Interface variants of a minibinder for Holdemania 5-formyltetrahydrofolate cyclo-ligase

The starting design is a 90-residue minibinder that lays its second and third helices against 5-formyltetrahydrofolate cyclo-ligase from Holdemania. All structures and outcomes here come from computation rather than measurement.

Target sequence: MDKKALRKLAQMKRHELPPLLKAQFDENIRSQLIKVQEPYQKIGMYISINDEADTRRILQHLLDQGKQIAVPKCVVREGRNTLDFYWIEGLEDCIPSRFELLEPVAQPSRKAALSELELMIVPVVGFDWRKNRIGYGKGYYDSVLDTFPGLKVGLAYTMQRVADFEPEAFDVPLDMIITEQGSL

Starting design: RRPQDMTNRELNAEVVQLEQQVREALAAKDTGAAERGIRRLVRIFHVLTQNAKAAGSSEAAIRRILQDEDRIIVPFLAELDDDKEAAARQ

In silico complex, binder last:
């Protein structure tokens, strides 16, 4: 199965979600994530854009509770796409970057080591019945998840499910996927 | 007509028609018509999976619907990408 075309199919399915329904699904996912994250203090979390499952409201909630949140910045290191994570105190610590992403200012004193993070909340474009993830195809998360020892949790809507596909050698499955119909 | 207002028999019949229409649009290099047909197919398969869930269908039955969606749509999306890349180079 052509993984690039599967990615586009999953993106089209997510794009078809009406805004009112998206808001309801995001609230349901948020409620579940609040319970899942409770035992953890140091959390890596993407900053949602466009039609992604919303993380911005739960980001504020967790910061208000005194959790430590590190957010990703896309970098290229030795010709490879990867992510550095930075601790933030609010979204005001982030600046717009290319393609409407919101990224942290890369202050060395705020850099989080991956080994410090207990939980990582990752974006999902598509997933199958075995919790294999389809991302955006640039390898940023795959490079990080390969060595990440903590819990890997994806946020997705059930409509983003595709039929089973064969993962590539570099693909790292998620431990859990939270959807509007429950966790998988 | 909206897919949620159609029977499964009507929906499956339209899938067959759309397969042919998208194939014809791709052959004609009409990427707009191909994309519109593909988006319609996505909406139809969404409704088919929702109907199966509401009817209490097994996970295996729902998985088969998703397998059919992938089998039909993925090749069209792959071809559509090649056509768009070729057009962008001109």
């Amino acid at each position: 199965m052509d993984k690039k075309a599967l990615r586009k199919l999953a993106q089209m399915k997510r794009h078809e979600l009406p805004p009112l329904l998206k808001a309801q699904f995001d609230e349901n996912i948020r409620s579940q994530l609040i319970k899942v994250q409770e035992p953890y203090q140091k959390i890596g979390m993407y900053i949602s854009i466009n039609d992604e499952a919303d993380t911005r409201r739960i980001l504020q909630h967790l910061l208000d509770q005194g959790k430590q949140i590190a957010v990703p910045k896309c970098v290229v290191r030795e010709g490879r796409n990867t992510l550095d994570f930075y601790w933030i105190e609010g979204l005001e610590d982030c600046i717009p970057s290319r393609f409407e992403l919101l990224e942290p200012v890369a202050q060395p004193s705020r850099k989080a080591a991956l080994s410090e993070l207990e939980l990582m909340i990752v974006p999902v474009v598509g997933f199958d019945w075995r919790k294999n993830r389809i991302g955006y195809g640039k390898g940023y998360y795959d490079s990080v998840l390969d060595t990440f020892p903590g819990l890997k949790v994806g946020l997705a809507y059930t409509m983003q499910r595709v039929a089973d596909f064969e993962p590539e050698a570099f693909d790292v499955p998620l431990d859990m996927i939270i959807t509007e119909q429950g966790s998988l | 007509r909206r897919p949620q207002d159609m029977t499964n028999r009507e929906l499956n019949a339209e899938v067959v028609q759309l397969e042919q229409q998208v194939r014809e649009a791709l052959a004609a290099k009409d990427t707009g018509a191909a994309e519109r047909g593909i988006r319609r197919l996505v909406r139809i398969f969404h409704v088919l999976t929702q109907n199966a869930k509401a009817a209490g269908s097994s996970e295996a039955a729902i998985r088969r619907i998703l397998q059919d969606e992938d089998r039909i749509i993925v090749p069209f999306l792959a071809e559509l990408d090649d056509d768009k890349e070729a057009a962008a180079r001109q």

The binder's second helix meets target M12, K13 and E16, then reaches target M159 and Q181. Its third helix begins at the target loop residues W129, R161, A163 and D164 and continues along the target's N-terminal helix, past L9, K8, L6 and A5. Every replacement is in the binder, and each mutant is built from and compared with the working design, the best one so far.

Engineered into the starting design, V74->L preserves predicted binding. Valine, on the third helix, rests against target M1, A5 and L6, while leucine trades M1 for L9. One nonpolar contact seems to substitute for another, and valine stays.

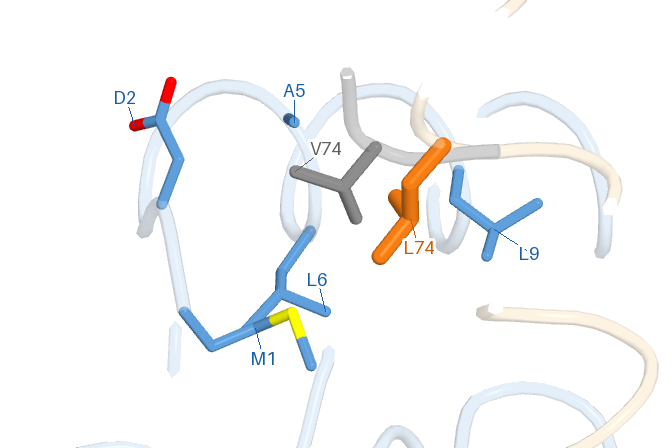
V74->L is shown near target M1, A5, L6 and L9, with the old side chain gray, the new one orange and target residues blue. These views use one predicted model apiece and draw its polar contacts as dashes; the text goes by what most predictions agree on, which may be fewer bonds.

Under R39->M, the modelled affinity is about level. This second-helix arginine touches target M12 and forms a salt bridge with target E16. Methionine gives up the charge pair but lies against both residues. The bridge appears dispensable, perhaps because binder R43 also pairs with target E16. The working design is unchanged.

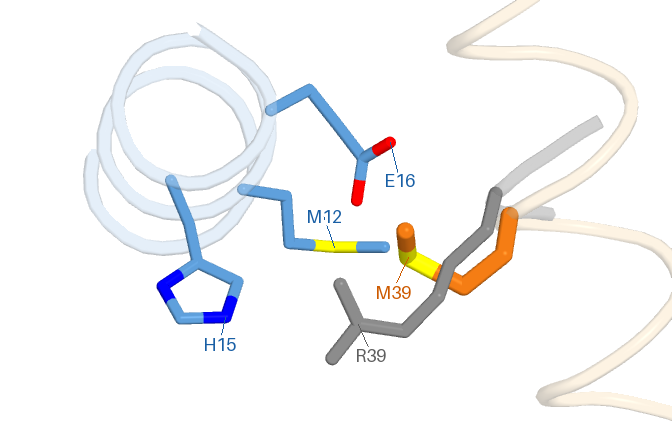
R39->M is shown beside target M12, H15 and E16.

The K53->E mutant is predicted to be a better binder. Lysine and glutamate at this second-helix position both hydrogen bond to target Q181. Elsewhere, binder R43 settles against target E16, while binder D81 loses its salt bridge to target K8. These contacts do not clearly explain the gain, although a negative charge may be better suited to the vicinity of target R161. E53 is carried forward.

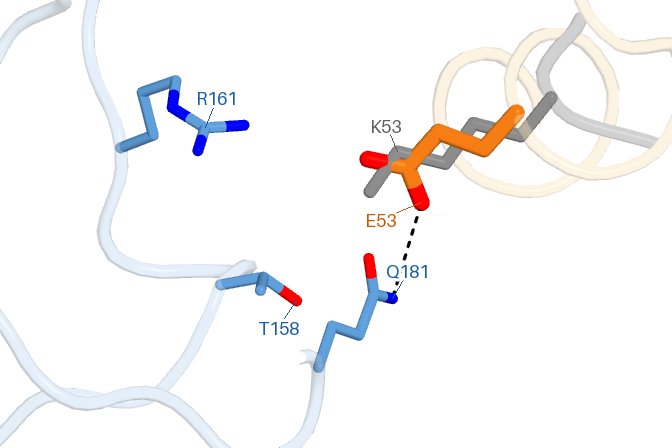
K53->E is shown with target T158, R161 and Q181.

Introduced into the working design, E69->Q leaves computed binding about the same. Glutamine keeps this third-helix position in contact with target L9 and K13 but loses the salt bridge to K13. The shape of the side chain may matter more than its charge. Glutamate is retained.

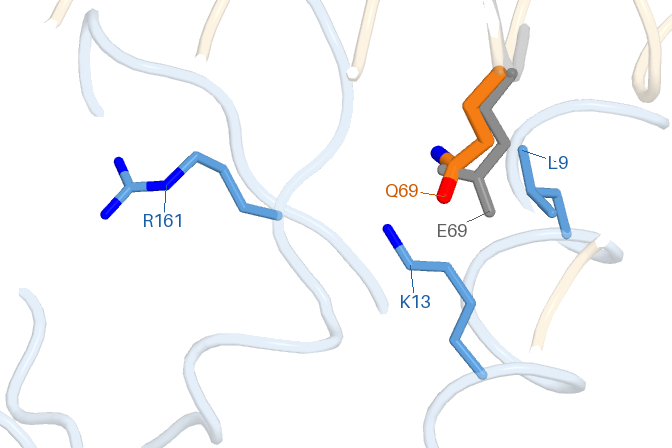
E69->Q is shown near target L9, K13 and R161.

With L66->R, the predicted affinity falls. Leucine, on the third helix, nestles against target W129, R161 and A163. Arginine abandons those contacts for a hydrogen bond to target T158 and brings its positive charge close to target K13. Lost packing and charge repulsion probably outweigh the new bond, and leucine stays.

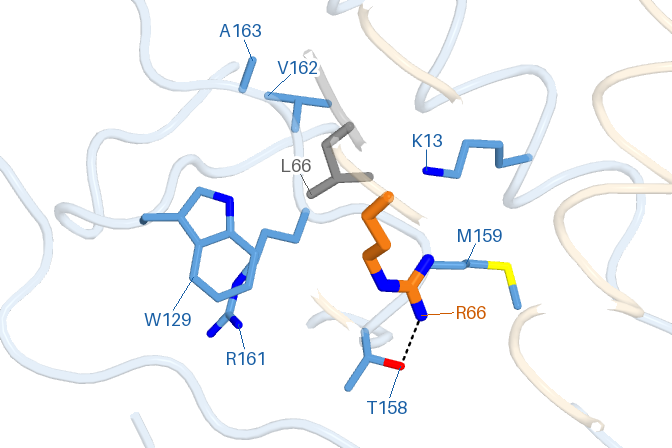
L66->R is shown among target K13, W129, T158, R161 and A163.

The mutant combining R63->V, L66->V and V74->H is expected to be a far worse binder. In the working design, these third-helix positions span both parts of the site: R63 lies on target W129 and pairs with target D164, L66 meets the target loops, and V74 touches target L6. The mutant cannot be placed reliably, so its contacts are unknown. Short valines may leave gaps and favor the helix less, and histidine may fit poorly beside a leucine, but no replacement can be blamed alone. None is kept.

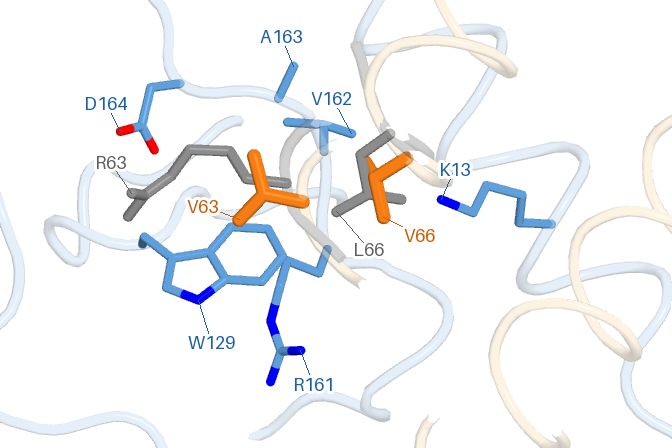
L66->V and R63->V are shown with target W129, R161, A163 and D164.

Built into the working design, R39->T tightens predicted binding. Arginine's contact with target M12 and salt bridge to target E16 give way to a threonine that only grazes them. No new contact accounts for the improvement, though it agrees with the methionine mutant in suggesting that this bridge is unnecessary. T39 joins E53 in the working design.

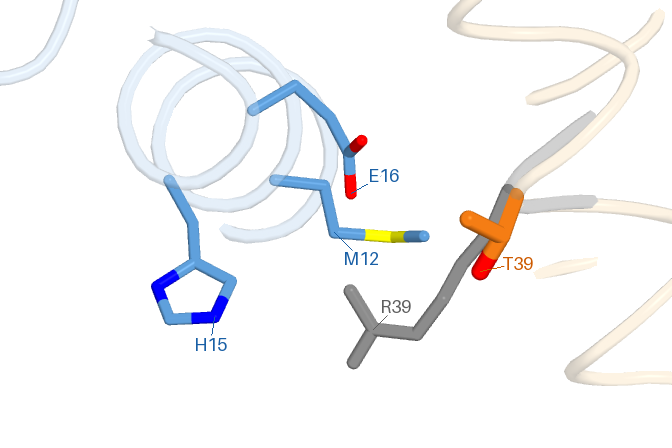
R39->T is shown beside target M12, H15 and E16.

Under Q67->F, the computed affinity moves downward. Glutamine, on the third helix, sits against target A163, whereas phenylalanine scarcely reaches it. A hydrophobic ring generally helps when it can be buried, and this one apparently finds little surface to cover. Glutamine remains.

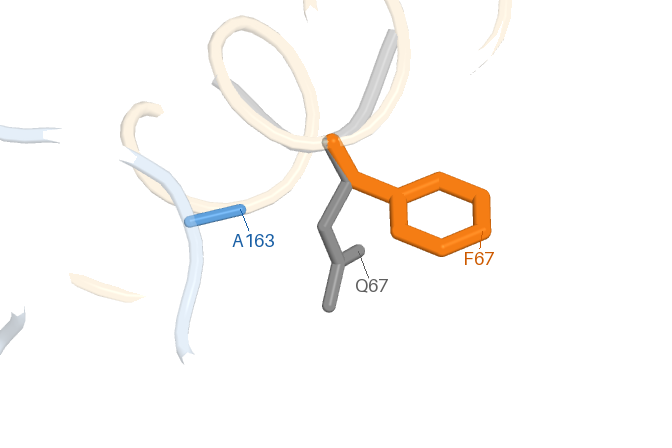
Q67->F is shown next to target A163.

The I73->T mutant is modelled as a weaker binder. Isoleucine on the third helix makes a hydrophobic contact with target L9, which the smaller, more polar threonine all but loses. The target leucine seems to need a nonpolar partner with enough reach, and isoleucine is retained.

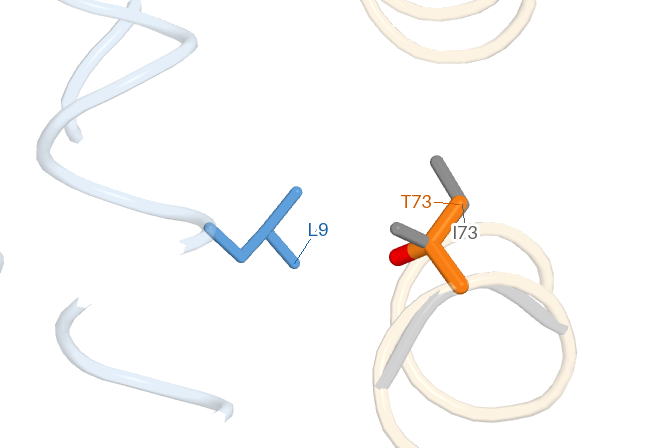
I73->T is shown opposite target L9.

Engineered into the working design that now carries T39, E69->Q again preserves predicted binding. Glutamine still lies along target L9 and K13, and this time a hydrogen bond to K13 replaces the salt bridge. A formal charge at binder position 69 thus looks optional in both backgrounds. The replacement is not adopted.

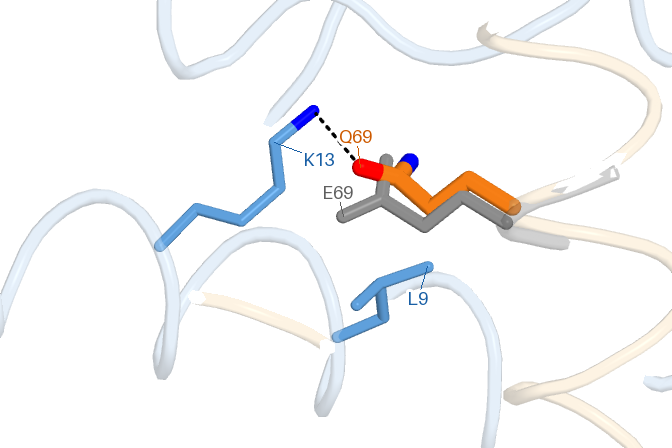
E69->Q is shown with target L9 and K13.

With E59->M, the modelled affinity drops. Glutamate, early in the third helix, both leans on target W129 and hydrogen bonds to it. Methionine maintains the contact without the bond, suggesting that the polar interaction contributes even beside a large aromatic residue. Glutamate stays.

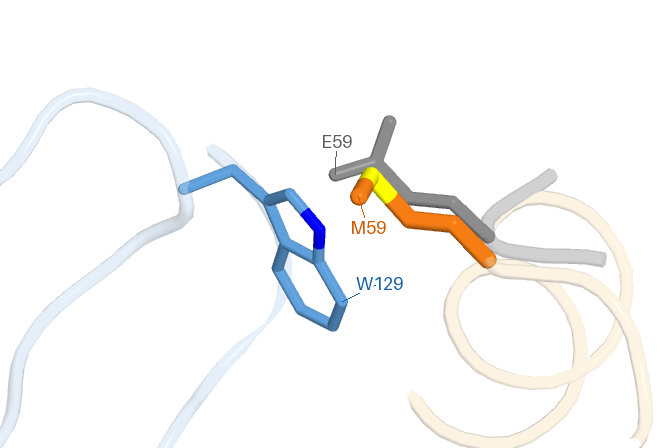
E59->M is shown against target W129.

The mutant carrying E59->V, I62->W and Q67->F is predicted to bind far more weakly. Before the change, third-helix residues E59 and I62 both contact target W129, and binder Q67 meets target A163. No dependable bound arrangement emerges afterward. Valine cannot supply glutamate's hydrogen bond, tryptophan may crowd the target's own, and Q67->F is already unfavorable alone, but their shares of the loss are unresolved. All are discarded.

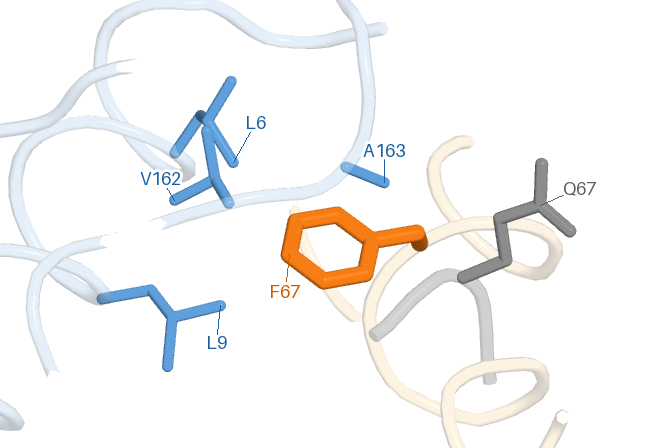
Q67->F is shown near target L6, L9, V162 and A163, with the mutant laid onto the earlier design's pose.

Introduced together, I38->N and H46->I tighten predicted binding by a large margin. Both lie on the second helix. Asparagine 38 loses isoleucine's contact with target M12 and finds no lasting partner. Isoleucine 46 keeps histidine's contact with target M159 and adds target K13 and E16, whose side chains offer nonpolar carbon below their charged tips. On the third helix, binder D70 now rests on target M1 and A163 but loses its hydrogen bond to the A163 backbone, and binder Q67 loses contact with that alanine. The broader packing at position 46 is a plausible source of the gain, although neither replacement is tested alone. Both are carried forward.

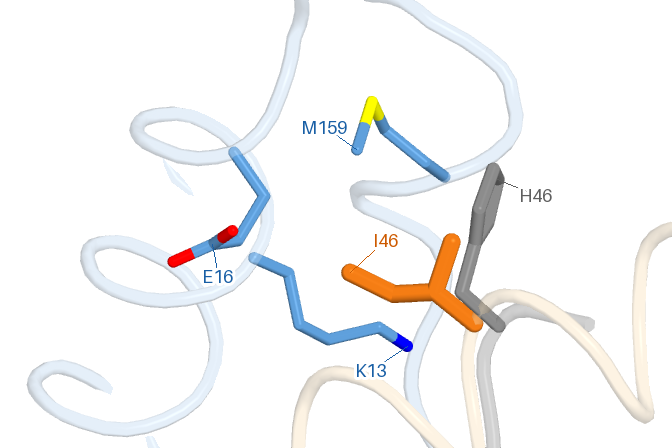
H46->I is shown among target K13, E16 and M159.

Under E53->L and D70->L, the computed affinity falls sharply. On the second helix, leucine 53 loses the hydrogen bond to target Q181 and only brushes target T158. On the third, leucine 70 keeps contact with target M1 but exchanges target A163 for L6. Farther along, binder A78 parts from target D2, and binder D81 loses a salt bridge to target K4. One or both of the replaced positions may prefer a polar side chain, and neither leucine is kept.

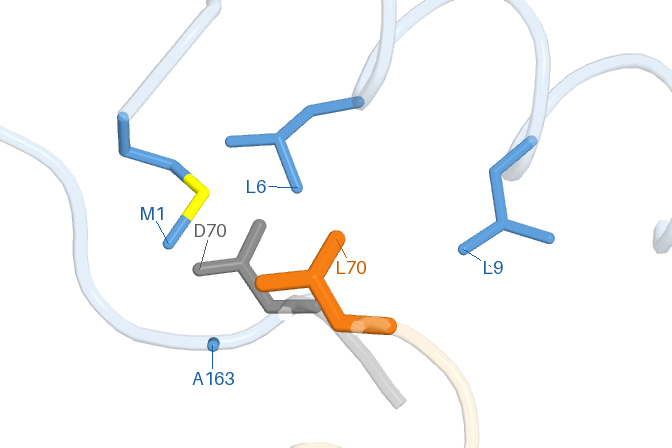
D70->L is shown with target M1, L6, L9 and A163.

The mutant with N38->I, R63->E and D70->T is expected to be a better binder. Restoring isoleucine 38 recovers the contact with target M12. Glutamate 63 gives up arginine's salt bridge to target D164, yet lies against target W129, A163 and D164 and hydrogen bonds to W129 and the D164 backbone. Threonine 70 retains target M1 but not A163, and binder E53 loses its bond to target Q181. The added packing and hydrogen bonds may outweigh these losses and the like charges of binder E63 and target D164, but the credit cannot be divided. All three replacements enter the working design.

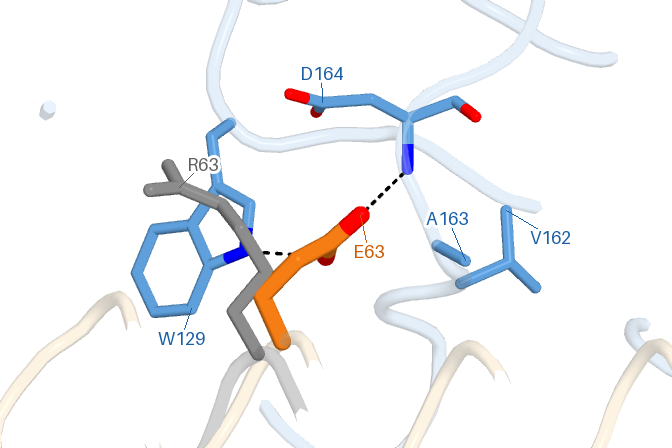
R63->E is shown beside target W129, V162, A163 and D164.

Built into this design, T39->M, L66->Q and D81->G leave predicted binding roughly unchanged. Methionine 39 makes fuller contact with target E16 than threonine does, while binder I38 loses target M12. Glutamine 66 covers target R161, V162 and A163 as leucine does, and adds hydrogen bonds to R161, including its backbone. Glycine 81, late in the third helix, removes the salt bridge to target K4. Gains and losses may cancel, or each may be small. The working design stands.

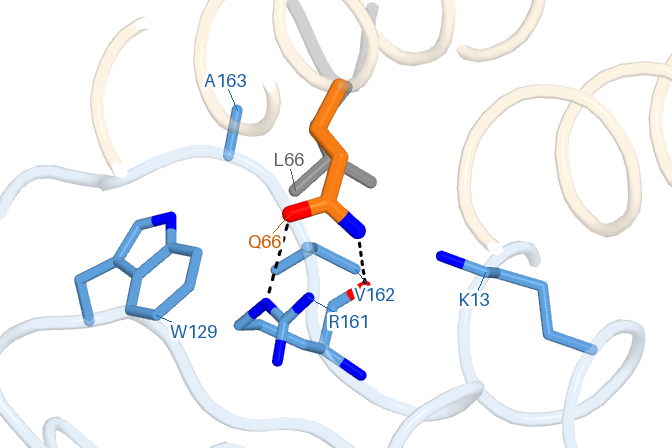
L66->Q is shown among target K13, W129, R161, V162 and A163.

The best design overall carries R39->T, H46->I, K53->E, R63->E and D70->T. Its interface is modelled with confidence, and its predicted binding is far better than that of the start.

Final design: RRPQDMTNRELNAEVVQLEQQVREALAAKDTGAAERGITRLVRIFIVLTQNAEAAGSSEAAIERILQDETRIIVPFLAELDDDKEAAARQ

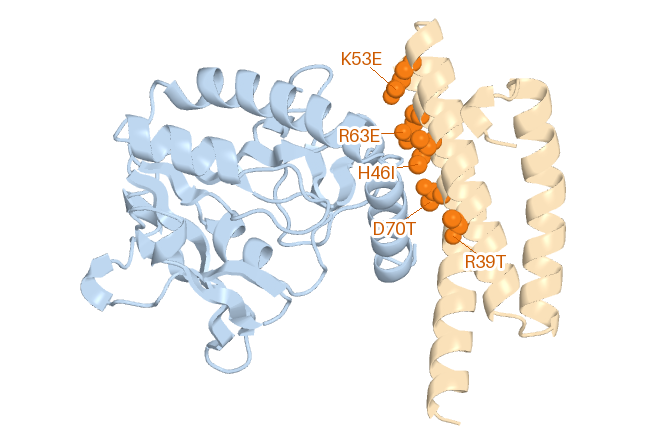
The final complex is shown with the target pale blue, the binder pale orange and the side chains that differ from the start as orange spheres.

The predictions favor a binder that covers the target's N-terminal helix with aliphatic side chains: I38 and V42 at target M12, I73 and L77 at target L9, and valine or leucine at position 74 by target A5 and L6. The best designs also place I46 between target K13, E16 and M159. At the target loops, they combine packing from binder I62 and L66 with glutamates at positions 59 and 63 that can hydrogen bond to target W129. Glutamate is preferred to lysine at binder position 53, threonine suits position 39, and position 70 carries a small polar residue. The support for I46, E63 and T70 comes only from combined replacements.

Salt bridges from binder positions 39 and 69 appear optional, and position 66 tolerates glutamine in one combination. The predictions disfavor arginine at 66 near target K13, phenylalanine at 67, threonine at 73, methionine at 59, and leucines at 53 and 70 together. They also weigh heavily against the combinations that shorten positions 63 and 66 or enlarge position 62, beside target W129.